A Minibinder for the MITD1 C-Terminal Phospholipase D-like Domain

The target is the MITD1 C-terminal phospholipase D-like domain-containing protein from Cicadellinae. Every structure and every effect reported here was computed, the effects from a structure prediction model's score for the interface, and nothing was measured.

Target sequence: MGCAESSQGNIQSNGDYANVLPRQIEIRHNSVGNSYQSIFGEFLTSDVTLVLVQDPYIRTYHQCQNLVRLCELMAKKCPNLRTVQLLTSADNNNSEQGKWLRQLQSHLSSQHKISLTIQFNPTLHDRQIKLSNGWIIKIGRGLDYFKPPAGKFSLGYHDLDWRPCLQTTVDIFHS

Starting binder, 80 residues: DKKFDKLSPEDKKIFKKLEKKYKKFAKKLKKSKSDDLEDMVQALDDFSYYEESKYDGISDALPDVLFNLQQKIKRKLKKQ

A model of the two together, with the target as the first chain:
């Protein structure tokens, strides 16, 4: 019969439209604790259905892996997410970029019912993430602000909160 | 081409150092017994990520010029 129901049992991710304040963050050279979750995870709420990622540097292997890590976070935090739109720089000579992005696209569609669209723009300069809940995340270096890991047997290989960073700024605001 | 000419003298010096390292590394990849071209491309990308992180690029021009060099090397690896 356990009828002692907690009226507070549905906090964290359930219908989280908390009053989250706008933010300016300086990521200092060589600092840690700056994973995507730590920097802007709290703006990824259940009301997000679509995300626009504008970043000219989703081109090399590690840059495409950064997008995978962002998608992992969004899928975890945004159960109603159905569409991710990527706008990045075009490189007609970089067939590996296209192959990796199509692999991610296929995976998201088949395993998570998320549609990834990919558009190439060779003159793209903007580096921002726009959420359908109205939040905009502008990062001076885009997603690519982590230094490489020291090695496979070092902290920071897997967990980006341990990865030293390049200096950049982050501006988060509601439109 | 035109982007290289607009680099500062210091950035041109960095480019030449990295160009030499990338070409040497690509030769090492060709001599490896791996037949998996994708693994060689990933290895070159990881190598460049590591080597370029030693320099804080001053302008967007240097990363783009280095990226174009890397793509040229990758194309040669594919044709071999």
């Amino acid at each position: 019969m356990g009828c002692a129901e907690s009226s507070q049992g549905n906090i964290q991710s359930n219908g989280d439209y908390a009053n989250v304040l706008p933010r300016q963050i300086e990521i200092r050279h060589n600092s840690v604790g700056n994973s995507y979750q730590s920097i802007f995870g709290e703006f990824l709420t259940s009301d997000v259905t679509l995300v626009l990622v504008q970043d000219p540097y989703i081109r090399t292997y590690h840059q495409c892996q950064n997008l995978v890590r962002l998608c992992e976070l969004m899928a975890k935090k945004c159960p109603n997410l159905r569409t991710v739109q990527l706008l990045t720089s075009a490189d007609n000579n970089n067939s590996e970029q296209g192959k990796w992005l199509r692999q991610l696209q296929s995976h998201l569609s088949s395993q998570h019912k998320i549609s990834l669209t990919i558009q190439f723009n060779p003159t793209l300069h903007d580096r921002q993430i726009k959420l359908s809940n109205g939040w905009i995340i502008k990062i001076g270096r885009g997603l690519d602000y982590f230094k490489p890991p020291a090695g496979k047997f070092s902290l920071g290989y897997h967990d980006l909160d341990w990865r030293p960073c390049l200096q950049t700024t982050v501006d988060i605001f509601h439109s | 081409d035109k982007k290289f000419d607009k680099l500062s003298p210091e950035d041109k010096k960095i480019f030449k150092k990295l160009e030499k390292k990338y070409k040497k590394f690509a030769k090492k990849l060709k001599k490896s017994k791996s037949d998996d071209l994708e693994d060689m491309v990933q290895a070159l990308d990881d190598f460049s990520y590591y080597e370029e992180s030693k320099y804080d690029g001053i302008s967007d021009a240097l990363p783009d010029v280095l990226f174009n060099l890397q793509q040229k090397i990758k194309r040669k690896l594919k044709k071999q």

Round 1. Two substitutions were made together in the starting binder: Tyr49 to Gln and Phe67 to Thr. Tyr49, in the binder's helix 3, packed against the target's His62, Lys147 and Pro148, and its side chain hydrogen-bonded to the backbone of Phe146 and Lys147. Phe67, in helix 4, lay against the target's Arg59, Thr60 and Asp91. The double variant ranked far worse, so the starting binder remained the best design so far. Its pose was too uncertain for new contacts to be read. Both substitutions removed an aromatic ring, which probably mattered, but the two effects cannot be separated.

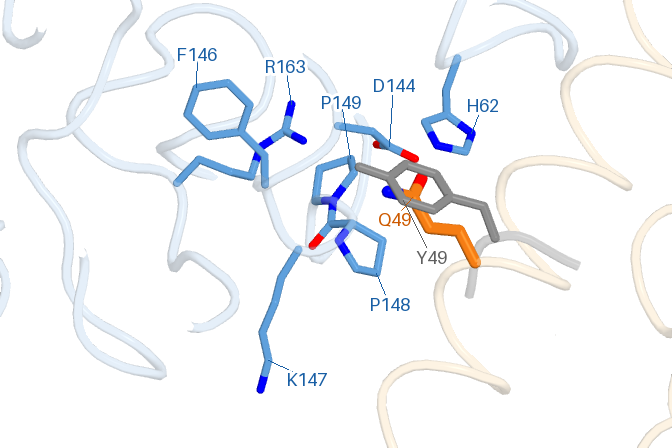
Tyr49 to Gln, with the old side chain in gray, the new one in orange and target residues, including His62, Lys147 and Pro148, in blue. Only one of the repeated predictions is pictured each time, with dashes for its possible hydrogen bonds; some don't hold up in repeat predictions, and the text doesn't count them.

Round 2. Phe67 was changed to Ala, and Arg75 to His. Phe67 made the same contacts with Arg59, Thr60 and Asp91 of the target, while Arg75, further along helix 4, had no steady target contact. The modelled interface deteriorated greatly, and the starting binder was kept. Again no reliable placement emerged for either new residue. Ala is much smaller than Phe and would cover less of the target, a likely contributor, although the change at position 75 came with it.

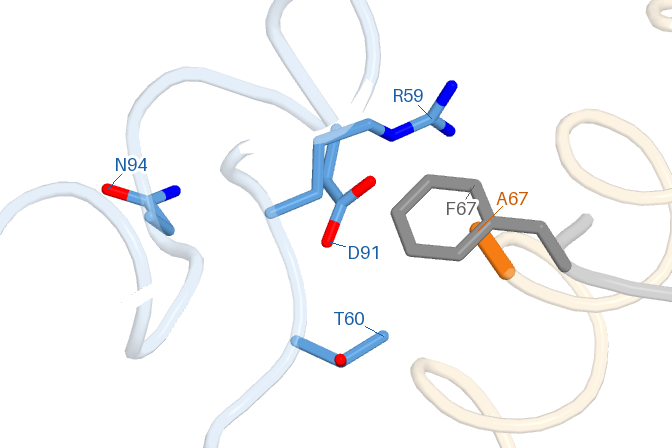
Phe67 to Ala, drawn with Arg59, Thr60 and Asp91 of the target.

Round 3. Here the only substitution was Gln71 to Leu. Gln71 sits in helix 4, one turn beyond Phe67, and made only marginal contact with the target's Asp91. The variant ranked about level with the starting binder, which was retained. Leu71 packed more firmly against Asp91, yet this brought no predicted gain. A greasy side chain has little to offer an acidic one, which may be why the extra contact counted for so little.

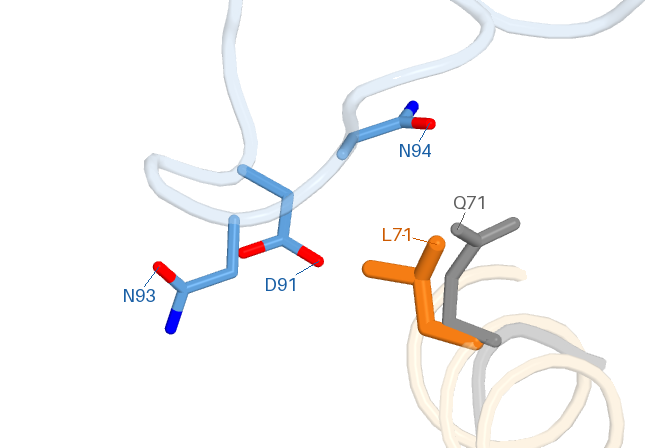
Gln71 to Leu, with Asp91, Asn93 and Asn94 of the target.

Round 4. Tyr49 to Trp was tried alone. In the starting binder, Tyr49 packed on the target's His62, Lys147 and Pro148 and hydrogen-bonded to the backbone of Phe146 and Lys147. The ranking hardly moved, and Tyr49 stayed. Trp49 kept the packing, extended it to Pro149 and hydrogen-bonded to His62, but the bonds to the target's backbone were gone. Elsewhere, the binder's Asp45 lost its packing on Thr60. Both residues are aromatic, and gains and losses may simply have balanced.

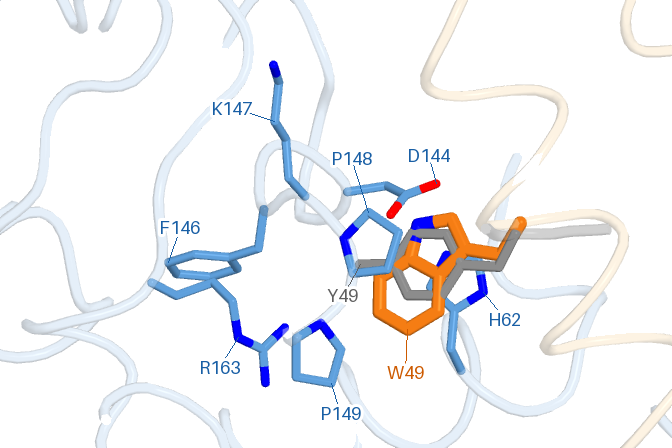
Tyr49 to Trp in the starting binder, beside His62, Lys147, Pro148 and Pro149 of the target.

Round 5. The same residue, Tyr49, was changed to Arg, again as a single substitution in the starting binder. The ring being replaced had its packing on His62, Lys147 and Pro148 and its hydrogen bonds to the target's backbone. This variant ranked far worse and was not carried forward. Arg49 still touched His62 and Pro148 and formed a hydrogen bond to His62, but it came close to the target's Arg163. Two positive charges repel, which probably explains much of the loss. Neighboring contacts shifted too: Asp45 bonded to His62 instead of the backbone of Tyr61, and Val41 no longer packed on Glu96.

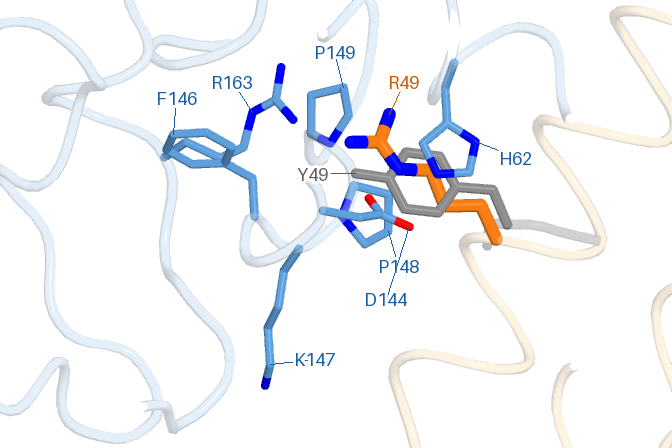
Tyr49 to Arg, with His62, Pro148 and Arg163 of the target.

Round 6. Tyr49 to Glu was combined with Ser53 to Leu. Ser53 lies one turn further along helix 3 than Tyr49, and both packed on the target's Pro148; Tyr49 also held His62, Lys147 and the nearby backbone. Predicted binding fell sharply, leaving the starting binder in place. The pose could not be trusted, so there were no new contacts to interpret. Exchanging an aromatic ring for a negative charge may have hurt, but the larger, greasier residue at position 53 could also have contributed.

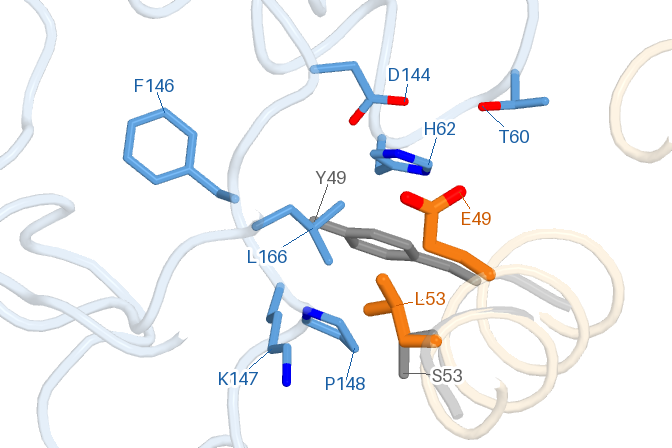
Tyr49 to Glu and Ser53 to Leu, laid onto the earlier design's pose, with His62, Lys147 and Pro148 of the target.

Round 7. This round changed two charged residues of helix 4, Asp64 to Pro and Lys78 to Glu. Asp64 formed a salt bridge with the target's Arg59, and Lys78 formed one with its Glu96. The pair of changes ranked far worse, and neither was kept. No dependable pose was obtained. Pro cannot carry the charge that Arg59 had been paired with, and Glu at position 78 would present a negative charge to a negative residue. Either could account for the drop, and proline also tends to disturb helices.

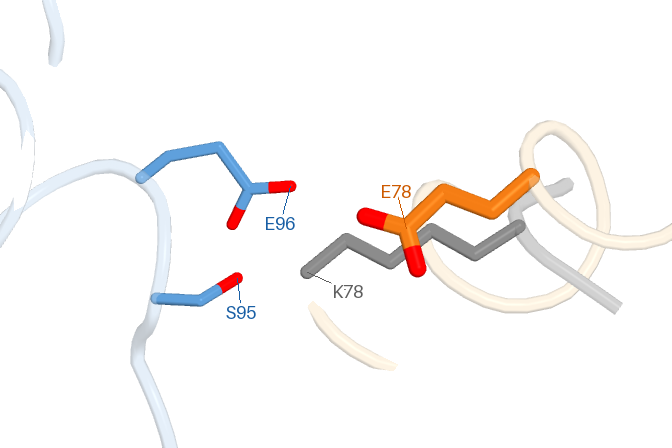
Lys78 to Glu, with Ser95 and Glu96 of the target.

Round 8. Two helix 3 substitutions were made in the starting binder, Gln42 to Ile and Tyr49 to Trp. Gln42 packed on the target's Tyr61, and Tyr49 held His62, Lys147, Pro148 and the backbone beside them. The modelled interface improved, and the double variant became the best design so far, carrying both Ile42 and Trp49 forward. Ile42 still packed on Tyr61, while Trp49 added Pro149 and hydrogen-bonded to the backbone of Phe146. Asp56, in the loop between helices 3 and 4, gained packing on His29 and Leu166 and a salt bridge with Arg141. Since Trp49 alone had changed little, Ile42 seems important, perhaps because a greasy side chain suits Tyr61's ring better.

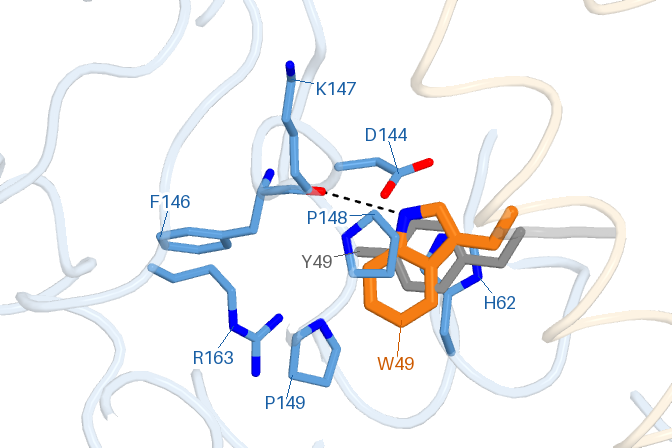
Tyr49 to Trp in the design that also carries Ile42, with His62, Phe146, Lys147 and Pro148 of the target.

Round 9. Phe67 to Tyr was tested in the Ile42 and Trp49 design. Phe67 packed on the target's Arg59, Thr60 and Asp91. The outcome was practically unchanged, so Phe67 stayed. Tyr67 remained against Arg59 and Thr60 but lost Asp91, and the binder's Gln71 lost a hydrogen bond to that same residue. The retained aromatic ring may be what kept the ranking steady.

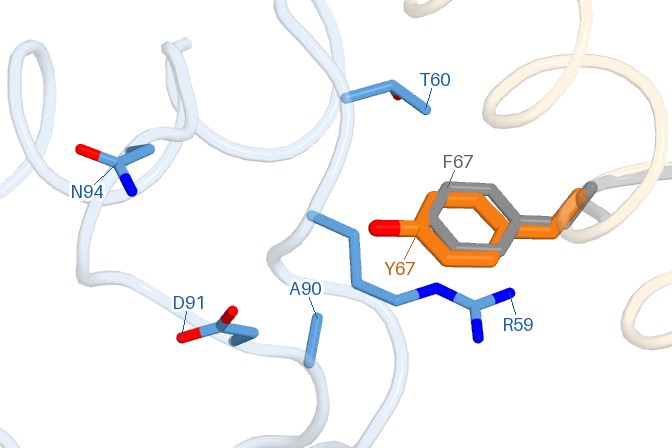
Phe67 to Tyr, with Arg59, Thr60 and Asp91 of the target.

Round 10. Asp56, in the loop, was changed to Gly. It had packed on the target's His29, Leu166 and Gln167, formed a salt bridge with Arg141 and hydrogen-bonded through its side chain to the backbone of Gln167. The variant scored no differently to any meaningful degree, and Asp56 was retained. Gly56 only grazed Arg141, and on helix 4 both Phe67 and Gln71 lost contact with Asp91. The contacts do not explain why so much could be lost at so little predicted cost.

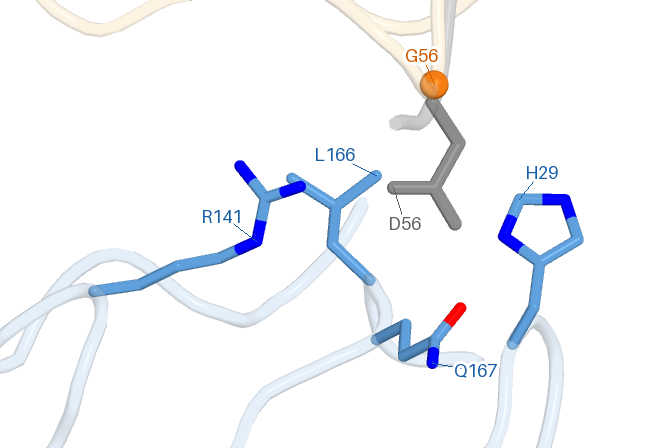
Asp56 to Gly, with His29, Arg141, Leu166 and Gln167 of the target.

Round 11. The next substitution was Asp64 to Glu. Asp64, in helix 4, formed a salt bridge with the target's Arg59. The ranking stayed about where it was, and Asp64 was kept. Glu64 formed the same salt bridge. Both residues carry a negative charge, and this shared feature probably matters more here than the one-carbon difference in length.

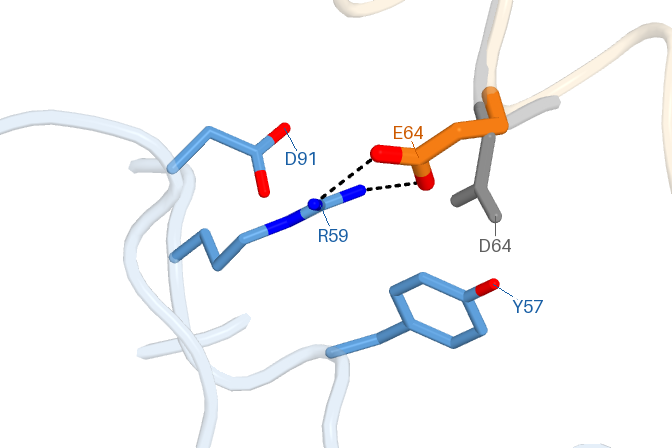
Asp64 to Glu, with Tyr57, Arg59 and Asp91 of the target.

Round 12. Ile42, in helix 3, was changed to Glu. Ile42 packed on the ring of the target's Tyr61. The variant ranked worse, and Ile42 remained in the best design so far. Glu42 still packed on Tyr61, so contact alone was evidently not enough. A charged side chain pressed against an aromatic ring gives up favorable contact with water, a likely reason for the loss.

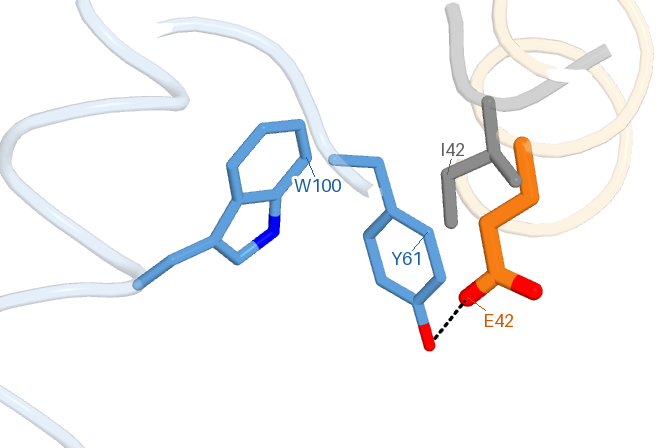
Ile42 to Glu, with Tyr61 and Trp100 of the target.

Round 13. Asp64 to Leu and Lys78 to Tyr were introduced together. These helix 4 residues made salt bridges with the target's Arg59 and Glu96, respectively. The modelled interface deteriorated, though less severely than with Pro64 and Glu78, and neither change was kept. Leu64 found no steady partner, and Tyr78 packed on Asn94. The binder's Glu38 moved against the target's Glu96, placing like charges close together, while Trp49 and Asp56 lost hydrogen bonds to the target's backbone and Asp56 its salt bridge with Arg141. Losing two charge pairs at once probably hurt, but the shares cannot be divided.

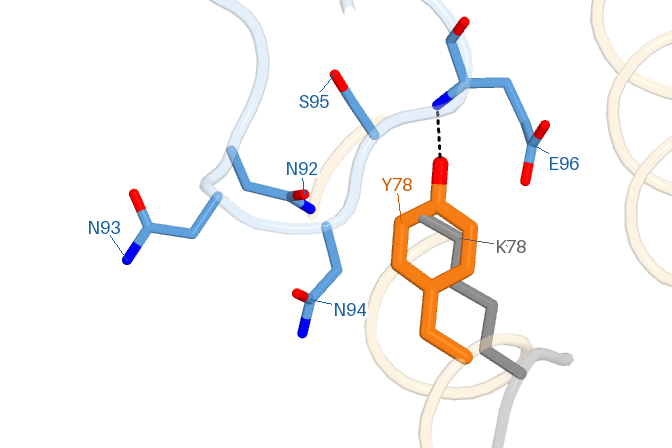
Lys78 to Tyr, with Asn94 and Glu96 of the target.

Round 14. Leu37, in helix 3, was changed to Phe. Leu37 made only a slight contact with the target's Glu96. The variant ranked better and became the best design so far, now carrying Phe37, Ile42 and Trp49. Phe37 packed properly on Glu96, although Ser53 lost its contact with Pro148. Phe is larger than Leu and can cover more surface, which is the simplest explanation.

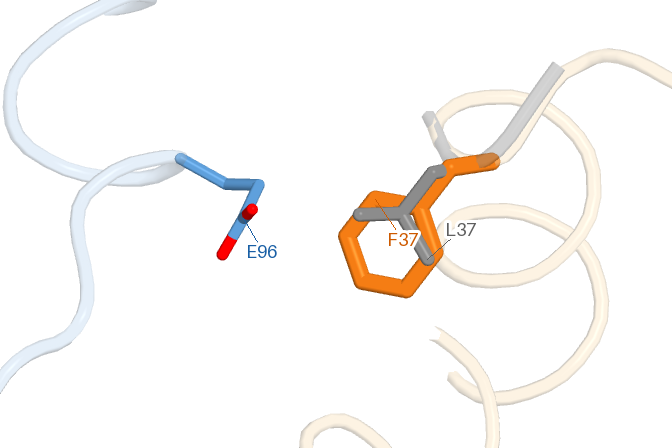
Leu37 to Phe, with Glu96 of the target.

Round 15. Pro63, near the start of helix 4, was changed to Gln. Pro63 packed on the target's Tyr57. Predicted binding improved, and Gln63 joined Phe37, Ile42 and Trp49 in the best design so far. The binder's Gln63 kept the packing on Tyr57 and added a hydrogen bond to the target's own Gln63. Around it, Asp60 gained packing on Tyr57, Ser53 regained Pro148, and Asp56 exchanged its salt bridge with Arg141 for one with Lys147, losing its bond to the backbone of Gln167. The new hydrogen bond, which proline's side chain could not make, is a plausible source of the gain.

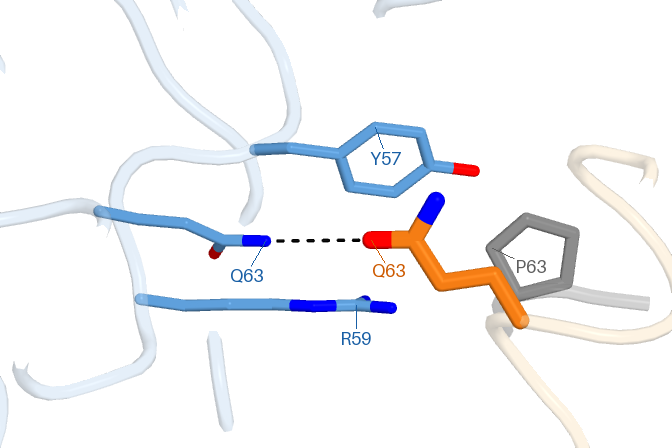
Pro63 to Gln, with Tyr57, Arg59 and Gln63 of the target.

Round 16. Trp49 to His was tried in this design. Trp49 packed on the target's His62, Lys147, Pro148 and Pro149 and hydrogen-bonded to the backbone of Phe146. The ranking was essentially the same, and Trp49 was kept. His49 preserved the packing on His62 and Pro148 and the bond to the backbone of Phe146, but lost Lys147 and Pro149. His is smaller but still aromatic, which may be enough here.

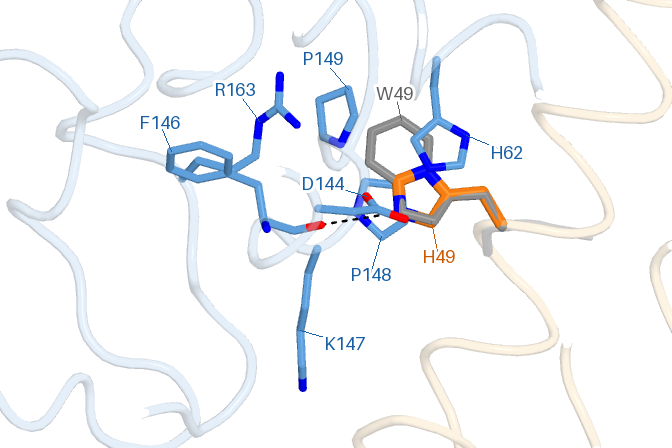
Trp49 to His, with His62, Phe146, Lys147 and Pro148 of the target.

The overall best was therefore the round 15 design, which differs from the starting binder by Phe37, Ile42, Trp49 and Gln63. It ranked far better than the start, with a confidently predicted interface.

Final sequence: DKKFDKLSPEDKKIFKKLEKKYKKFAKKLKKSKSDDFEDMVIALDDFSWYEESKYDGISDALQDVLFNLQQKIKRKLKKQ

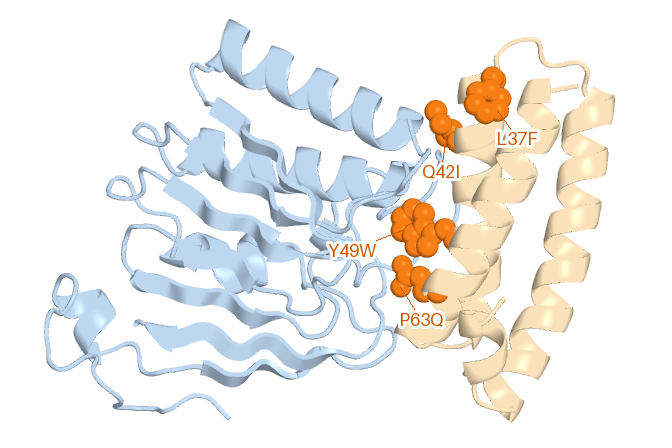
The whole final complex, target in pale blue and binder in pale orange, with the side chains that differ from the start as orange spheres.

What this target wants from a binder, as far as the predictions show, is two helices with distinct jobs. On helix 3, position 49 favors an aromatic residue beside His62 and Pro148: Tyr, Trp and His ranked alike, whereas Arg, near Arg163, was strongly disfavored. Gln and Glu also failed there, but only alongside other changes. Position 42 favors a greasy residue such as Ile against Tyr61 and disfavors Glu. Position 37 favors the bulk of Phe beside Glu96.

On helix 4, position 67 accepts Phe or Tyr against Arg59 and Thr60; the losses with Thr and Ala, each tested in a pair, hint that small side chains should be avoided. Position 64 favors a negative charge facing Arg59, with Asp and Glu equivalent. Lys78 is best left positive near Glu96, though its replacements were never tested alone. Position 63 favors Gln, which can pack on Tyr57 and hydrogen-bond to the target's Gln63.

Positions 56 and 71 tolerated change, so contacts there appear to be worth less than they look. The modelled salt bridges from Glu38 to Lys99, Asp60 to Arg127 and Lys74 to Glu96 fit the target's charges, but those binder residues were never varied, so their importance remains open.